Our target is a SUKH-3 immunity protein from a Streptomyces toxin-antitoxin system, possibly a single domain of it: MTTAEHLDTIDRLRAKEFPPEPVRTGGDSSGPGFHLVQLARTQDFWDDDGTGRIEAADQIGAEYGALAQAVTDRWGEPQVFGLGSLRDRGFDGEEIPQPWGEIGDSTDHVHLWRVGARWLVAYVAQWSGEDPYRLMAGVTVTDPP

Our starting design is a helical minibinder of 88 residues: SLRVIRKLMYALWRDFRYIMYRFEEDDDDDDDDLLRLIRRFRRDIAEVYREILGSGDSSFLRKFRRLQRRYLSRLRFIEREYRRLREQ

In silico complex, binder last:
Amino acid sequence: MTTAEHLDTIDRLRAKEFPPEPVRTGGDSSGPGFHLVQLARTQDFWDDDGTGRIEAADQIGAEYGALAQAVTDRWGEPQVFGLGSLRDRGFDGEEIPQPWGEIGDSTDHVHLWRVGARWLVAYVAQWSGEDPYRLMAGVTVTDPP
Amino acid sequence: SLRVIRKLMYALWRDFRYIMYRFEEDDDDDDDDLLRLIRRFRRDIAEVYREILGSGDSSFLRKFRRLQRRYLSRLRFIEREYRRLREQ
Repeated sequence: MTTAEHLDTIDRLRAKEFPPEPVRTGGDSSGPGFHLVQLARTQDFWDDDGTGRIEAADQIGAEYGALAQAVTDRWGEPQVFGLGSLRDRGFDGEEIPQPWGEIGDSTDHVHLWRVGARWLVAYVAQWSGEDPYRLMAGVTVTDPP
Repeated sequence: SLRVIRKLMYALWRDFRYIMYRFEEDDDDDDDDLLRLIRRFRRDIAEVYREILGSGDSSFLRKFRRLQRRYLSRLRFIEREYRRLREQ
């Protein structure tokens, strides 16, 4: 998948109606006021000796950088938003509004673009050390908390 | 050492969130991976429990026992659902 194809996917998400209830399928997640999609993924790391993980991280990082630049070129300068305090708040029992609870479960920072009344988001997710790296994009009406 | 215990409890919490994600994912991936994660998680619970006992901190022990009950209840539900589906 190319960066241009990723932008096409983001354009489709911007036009797509939000479902009334949460739905998860195939690496994607949607709900009231948000869509999150998996644009790309690496292999998993169940049997990794350390070299595959490093190469995969470098590759997905390059794809993320290219995507972030392309979104910036089209919709303007992003914010880079850290999620460390959000993740601590969730662990300590605070209810974190979606999609930010799910995003914070899988990554410690995102790129954000304000586009009209919505946020575009991009990030690299890894839910656990053996889980693939996943290039993620999304749209939400919900402000980061 | 209290910092170490908090890190271990945080790691368990994140592992639990990942198990829930894998369970809720409408995906045709191998169900054996989820059962591997659950078995590992049960071992990790036991290890964290031993660390908390070794610390002698009754406040952490009470907090951990509440979390442990929640985790194990959810895992038993998942395991029952998997058994039921495999019998079909």

Let's get our bearings at the site. On one side, the target's helices present Arg87, Phe91, Asp92 and Asp105. On the other, its loops present Trp46, Trp127, Ser128, Glu130 and Asp131, with Arg24 nearby on a strand. The binder lays its first helix across this mix of rings and charges, while its second helix meets Trp46 and Glu130. Every structure and binding effect we'll see is computed rather than measured, however believable it looks.

We begin with two binder edits, Y21M and L37N. Tyr21, in the first helix, rests against the target's Arg24 and Trp127, and Leu37, in the second, against Trp46. For this binder, the pair is predicted to hinder binding severely. Both new residues keep those neighbours, but the binder's Glu24 loses its salt bridge to the target's Arg24. Giving up a ring and putting a polar amide against tryptophan could each be costly, and we can't separate them.

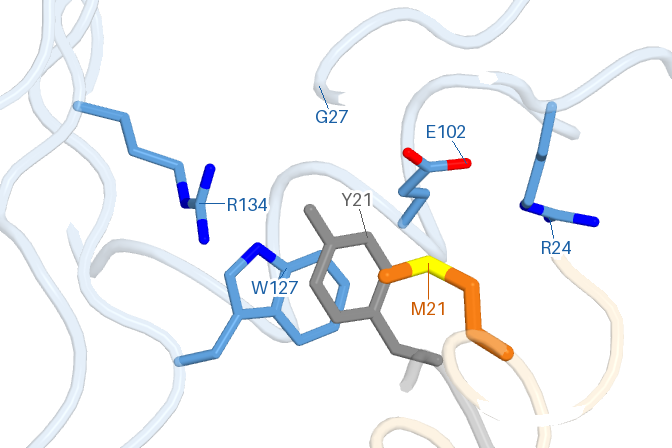
Y21M, with the old side chain in gray, the new in orange, and target residues including Arg24 and Trp127 in blue. Dashes in these pictures mark polar contacts in a single prediction; the discussion ignores those that don't recur across predictions.

The next candidate combines Y10W and R14H. The binder's Tyr10 hydrogen-bonds to the target's Arg87 and leans on Phe91. Its Arg14 sits near the like charge of Arg87 and bonds to the backbone of Asp105. In the model, these edits seem to leave affinity intact. Trp10 lies against Arg87 and Phe91 without the hydrogen bond, while His14 touches Asp105 and bonds to the backbone of Trp127. Either both are tolerated or their effects cancel.

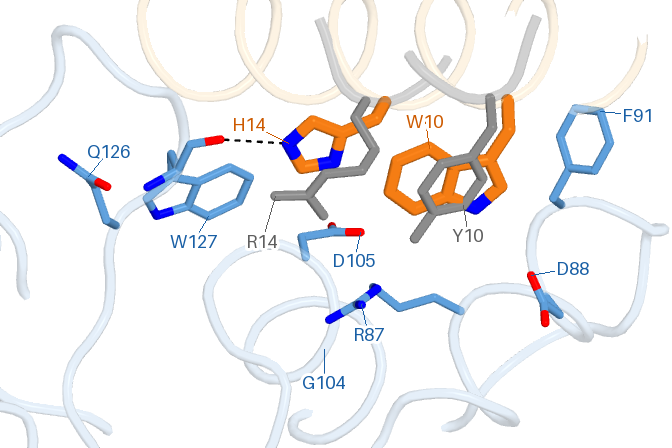
Y10W and R14H near the target's Arg87, Phe91, Asp105 and Trp127.

Now take R6E with Y21K. The binder's Arg6 forms a salt bridge with the target's Asp92 and touches Phe91, and Tyr21 sits on Arg24 and Trp127. This yields a binder predicted to grip far less firmly than the best design so far. No reliable bound arrangement emerges. Charge repulsion is a reasonable suspect at both positions, with glutamate facing Asp92 and lysine facing Arg24.

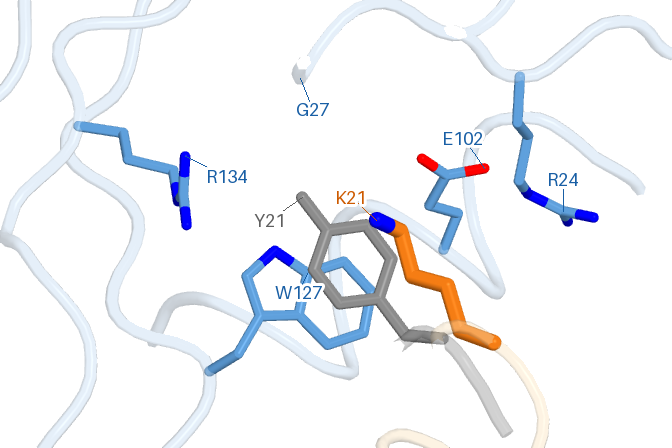
Y21K beside the target's Arg24, Glu102 and Trp127.

What about R14K alone, at the binder arginine between the target's Arg87 and Asp105? Between this variant and the best design so far, neither is predicted to be the better binder. Lysine keeps both the backbone hydrogen bond to Asp105 and the positive charge near Arg87, so it probably does much the same job.

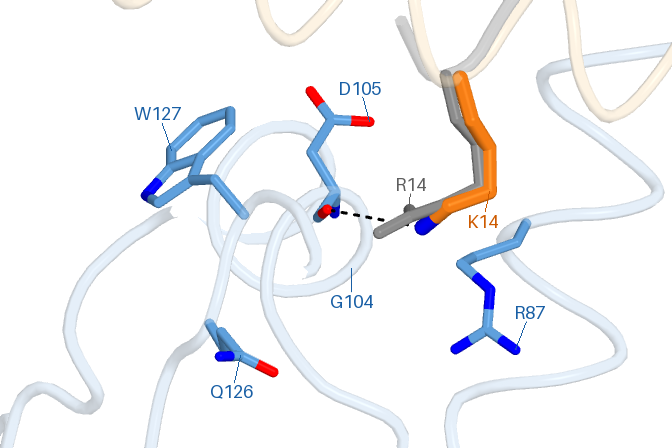
R14K with the target's Arg87 and Asp105.

L85R takes us to the binder's third helix, where Leu85 has no lasting contact with the target. With this edit, computed binding should persist essentially unchanged. The arginine finds no partner either, which is presumably why the added charge matters so little.

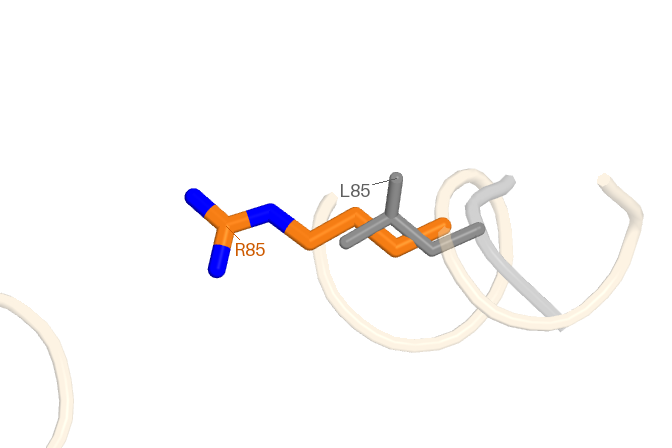
L85R, with no target residue near enough to draw.

D27E lengthens an acidic side chain in the binder's loop, where Asp27 makes no consistent target contact. The edit is predicted to be binding-neutral. Glutamate keeps the charge and also stays unengaged, so the target likely sees little difference.

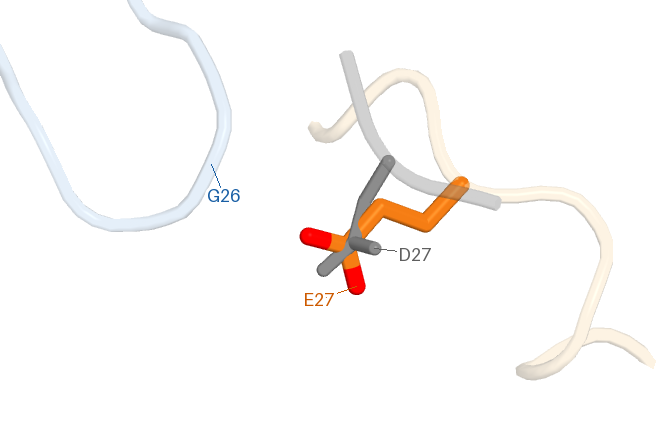
D27E near the target's Gly26.

Next come Y21F and E25N. The binder's Tyr21 contacts the target's Arg24 and Trp127, and its loop residue Glu25 hydrogen-bonds to the backbone of Gly26 and Gly27. For this binder, the modelled effect on binding is about nil. Phe21 stays on Trp127 and trades Arg24 for Arg134, while Asn25 only grazes the glycines. The binder's Lys63 also gains a salt bridge to Asp92. It appears the tyrosine hydroxyl and those loop hydrogen bonds can be spared, at least together.

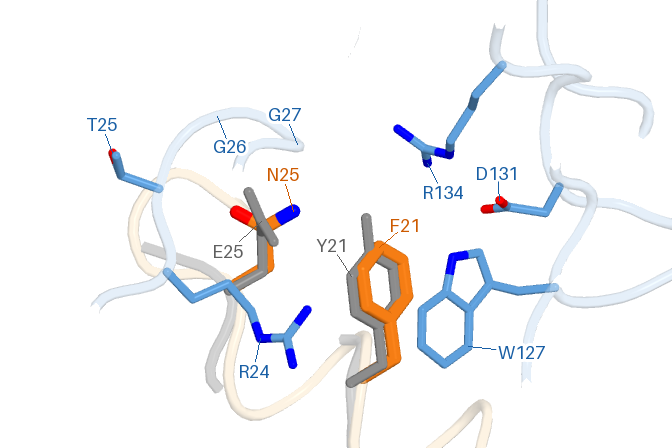
Y21F and E25N among the target's Arg24, Gly26, Gly27, Trp127 and Arg134.

R40K changes the arginine in the binder's second helix that forms a salt bridge with the target's Glu130. This seems to diminish predicted affinity. Lys40 touches Trp46 and Glu130, but the salt bridge is gone, and the binder's Tyr18 slips off Ser128. Arginine's longer reach and broad charged tip probably suit Glu130 better, so keeping the charge isn't always enough.

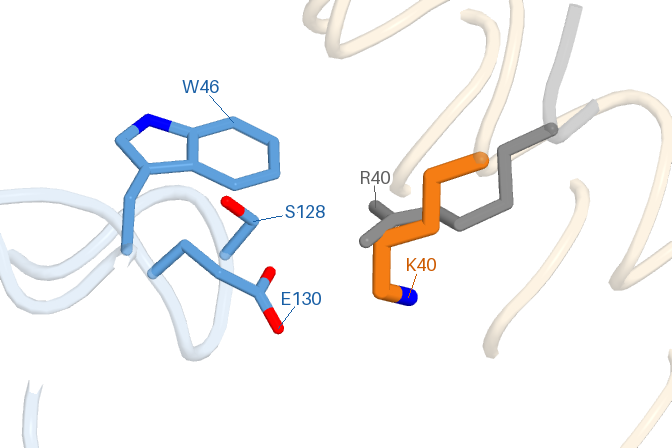
R40K with the target's Trp46, Ser128 and Glu130.

Y10G removes the binder side chain that bonds to the target's Arg87 and rests on Phe91. Compared with the best design so far, the resulting binder is expected to hold on far more weakly. Glycine hardly reaches Phe91, and the binder's Arg14 loses its hydrogen bond to Asp105. Since tryptophan was accommodated earlier, the missing ring is a likely cause, and glycine may also loosen the helix.

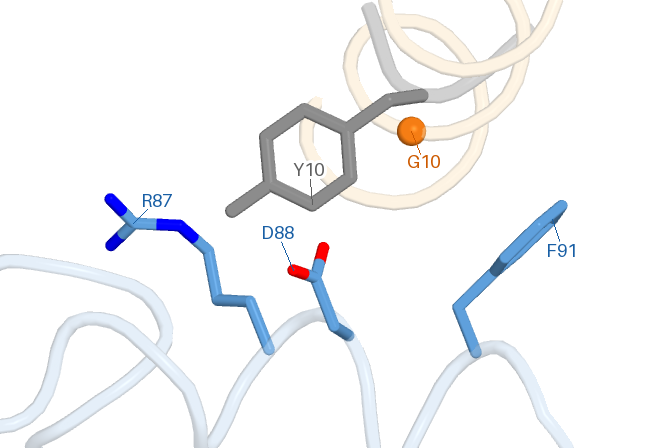
Y10G opposite the target's Arg87, Asp88 and Phe91.

This candidate carries R14E and R17Y. Both binder arginines contact the target's Asp105, Arg14 through a backbone hydrogen bond and Arg17 through a salt bridge. Of the two designs, the better predicted binder is the best design so far, by a wide margin. The variant has no dependable docking position. Asp105 would lose its positive partners and gain a negative neighbour, a plausible problem, though we can't assign it to one edit.

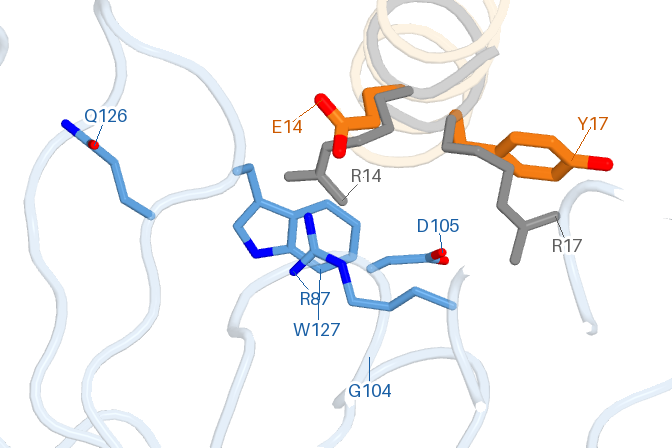
R14E and R17Y, overlaid on the earlier design's pose, near the target's Arg87 and Asp105.

Now we pair Y18W with R40K. The binder's Tyr18 nestles against the target's Trp127, Ser128, Glu130 and Asp131, hydrogen-bonding to Asp131, while Arg40 bridges to Glu130. When both edits are applied, modelled binding should weaken sharply. Trp18 keeps Trp127 and the bond to Asp131 but loses Ser128 and Glu130, and Lys40 again makes no salt bridge. The drop exceeds that of R40K alone, suggesting the larger ring fits this loop poorly.

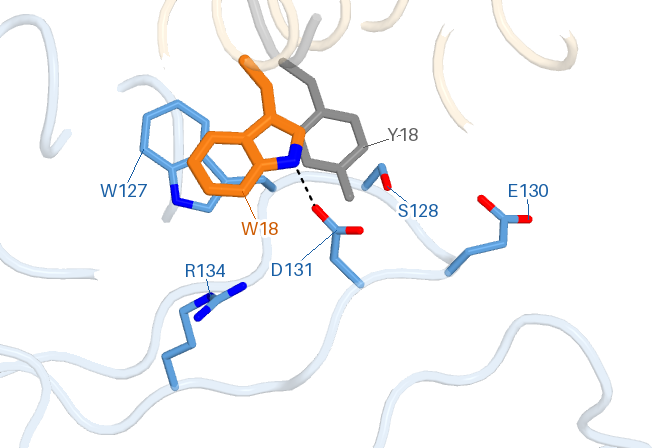
Y18W against the target's Trp127, Ser128, Glu130 and Asp131.

Y18A trims that same binder tyrosine, lying along the target's loop from Trp127 to Asp131, down to a methyl group. It is a large predicted loss for binding. The model can't place the binder with any confidence. Alanine is comfortable in helices, so the likely cause is the missing ring and hydroxyl.

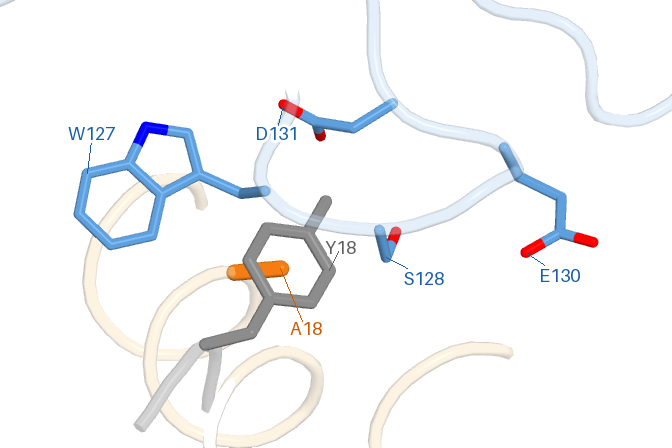
Y18A facing the target's loop from Trp127 to Asp131.

Then we have Y18R with E24P. Tyr18 again starts against the target's Trp127 loop, and the binder's Glu24, at the end of the first helix, pairs with the target's Arg24. For this binder, the combination is computed to hinder binding greatly. No trustworthy complex results. Arginine might complement the loop's acids yet fail to pack like tyrosine, while proline removes a salt bridge and may distort the helix end.

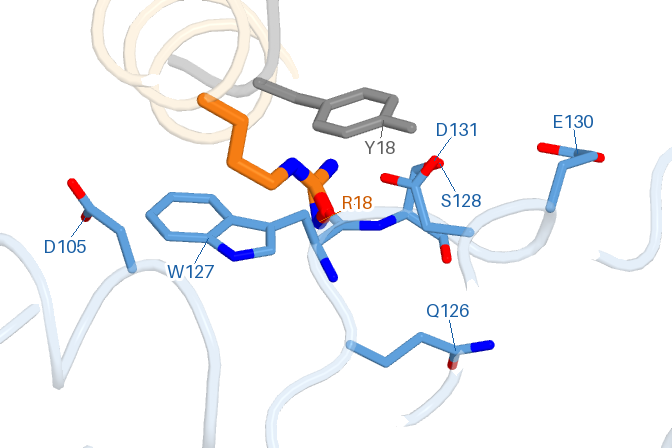
Y18R near the target's Trp127, Glu130 and Asp131.

Y18P puts proline within the binder's first helix, replacing the ring that contacts the target's Trp127 and bonds to Asp131. It seems to cut predicted affinity drastically. The binder's placement is again uncertain. Proline can supply neither of those interactions, and it probably kinks the helix too.

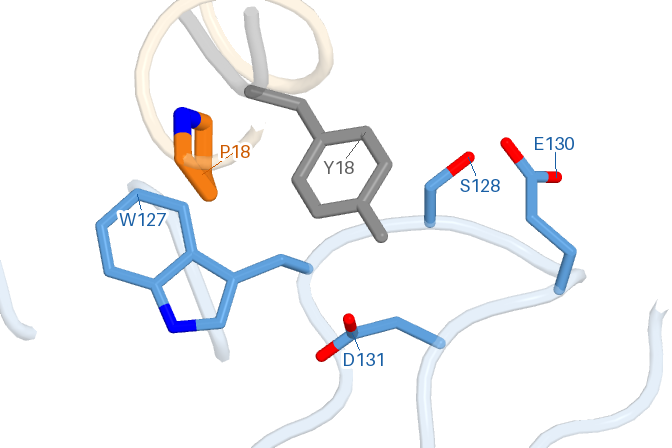
Y18P, overlaid on the earlier design's pose, with the target's Trp127, Ser128, Glu130 and Asp131.

Consider Y21W together with I52V. The binder's Tyr21 lies on the target's Arg24 and Trp127, while Ile52, in the second helix, has no regular target contact. The edits yield a binder predicted to grip more firmly than the best design so far, and we carry both forward. Trp21 keeps both neighbours and adds a hydrogen bond to Arg24 involving backbone. Elsewhere, the binder's Arg6 gains a salt bridge to Asp88, and Lys63 meets Phe91. A broader ring against arginine and tryptophan is the likelier explanation, since Val52 stays off the interface, but neither edit is tested alone.

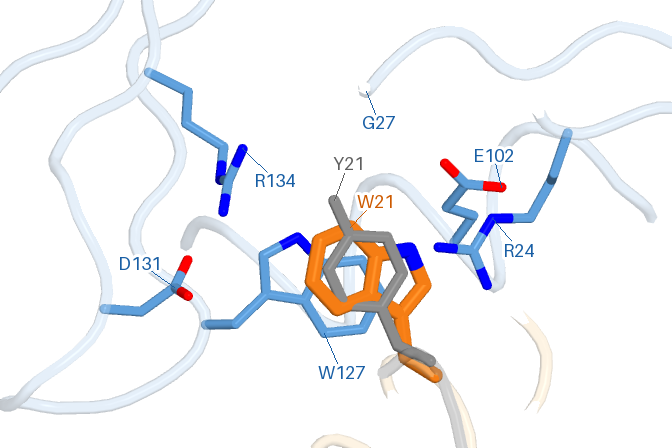
Y21W with the target's Arg24, Glu102, Trp127 and Arg134.

On this new background come Y18K and W21D. Both binder rings touch the target's Trp127, with Tyr18 also bonding to Asp131 and Trp21 to Arg24. Of the two designs, the predictions heavily favor the best design so far. The variant settles into no credible pose. Each new charge could in principle find an opposite one nearby, but that apparently can't replace the aromatic packing around Trp127.

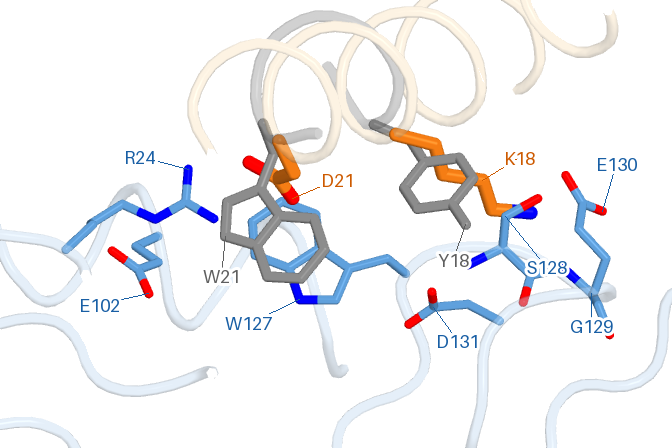
Y18K and W21D, overlaid on the earlier design's pose, near the target's Arg24, Trp127 and Asp131.

R14Y stands alone in the next candidate. At this stage the binder's Arg14 presses against the target's Arg87, positive against positive, and bonds to the backbone of Asp105. With this edit, predicted binding should strengthen, and the variant becomes the best design so far. Tyr14 packs against both residues and hydrogen-bonds to the backbone of Arg87. The binder's Tyr10 now reaches Asp88, and Trp13 touches Gly90. Relief of repulsion may help, but histidine brought no gain alongside Y10W, so tyrosine's fit and hydroxyl probably matter too.

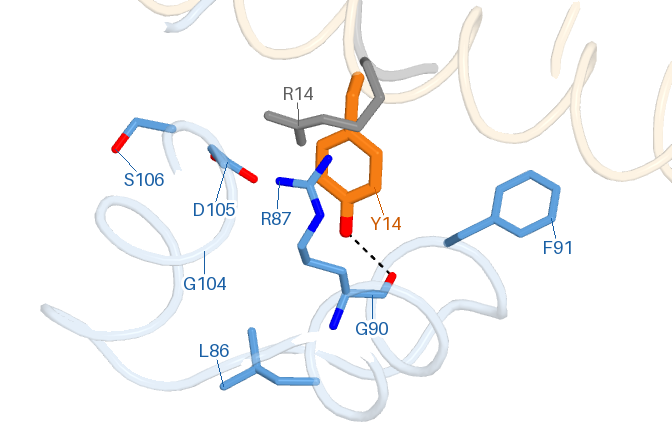
R14Y among the target's Arg87, Gly90, Phe91 and Asp105.

Y18H puts a smaller ring where the binder's Tyr18 contacts the target's Trp127, Ser128 and Asp131. The edit is a major loss for computed binding. His18 still touches Trp127 and hydrogen-bonds to Asp131, but packs against neither Ser128 nor Asp131. Farther along, the binder's Arg6 loses its bridge to Asp88, and Tyr14 rearranges its hydrogen bonds. So the bond to Asp131 appears insufficient without tyrosine's shape.

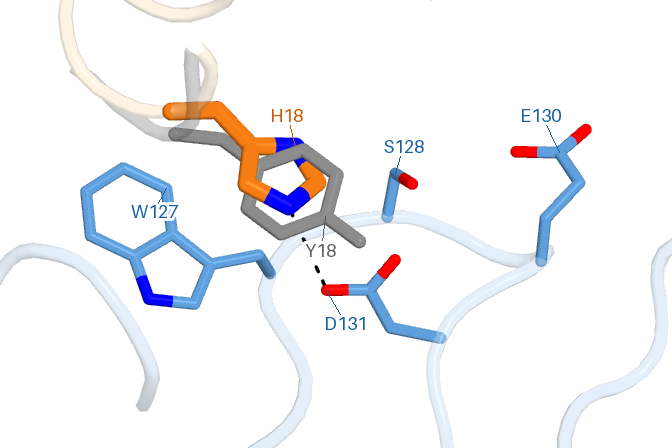
Y18H beside the target's Trp127, Ser128 and Asp131.

Now combine Y14K and R40K. The binder's Tyr14 lies against the target's Arg87 and Asp105, and Arg40 pairs with Glu130. For this binder, the two edits are predicted to hinder binding. Lys14 restores a positive charge near Arg87 without tyrosine's packing, and Lys40 has no stable target contact. Both probably contribute, given how these positions behaved earlier.

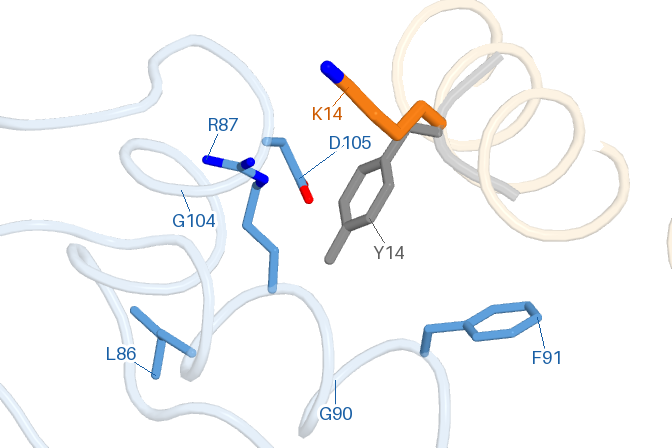
Y14K near the target's Arg87 and Asp105.

The best design overall therefore carries R14Y, Y21W and I52V. It is predicted to bind far better than the start, with a confidently modelled interface, and its sequence is: SLRVIRKLMYALWYDFRYIMWRFEEDDDDDDDDLLRLIRRFRRDIAEVYREVLGSGDSSFLRKFRRLQRRYLSRLRFIEREYRRLREQ

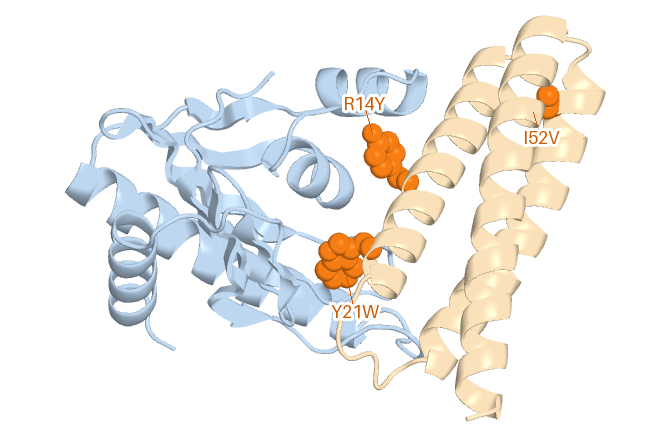
The whole final complex, with the target in pale blue, the binder in pale orange, and side chains that differ from the start as orange spheres.

So what does this target want? The predictions favor a row of aromatic side chains along the binder's first helix. Position 18 wants tyrosine, fitted against the target's Trp127 loop and bonded to Asp131, and every candidate that replaces it does much worse. Position 14 does best with tyrosine against the target's Arg87 and Asp105. Position 21 favors a ring on the target's Trp127, with tryptophan the best seen, albeit alongside I52V. Position 10 appears to need a large ring on the target's Phe91, which the binder's unedited Trp13 also covers.

Around those rings, the predictions favor keeping the binder's arginines opposite the target's acids: Arg6 with Asp88 and Asp92, Arg17 with Asp105, and Arg40 with Glu130. The evidence is cleanest for Arg40, where even lysine falls short. The others change only in paired edits, as does the binder's Leu37 on the target's Trp46. The things to avoid are trading the rings for small or charged residues, putting glycine or proline in the contact helix, and setting like charges face to face. Edits away from the interface, such as those at binder positions 27 and 85, are predicted to make little difference.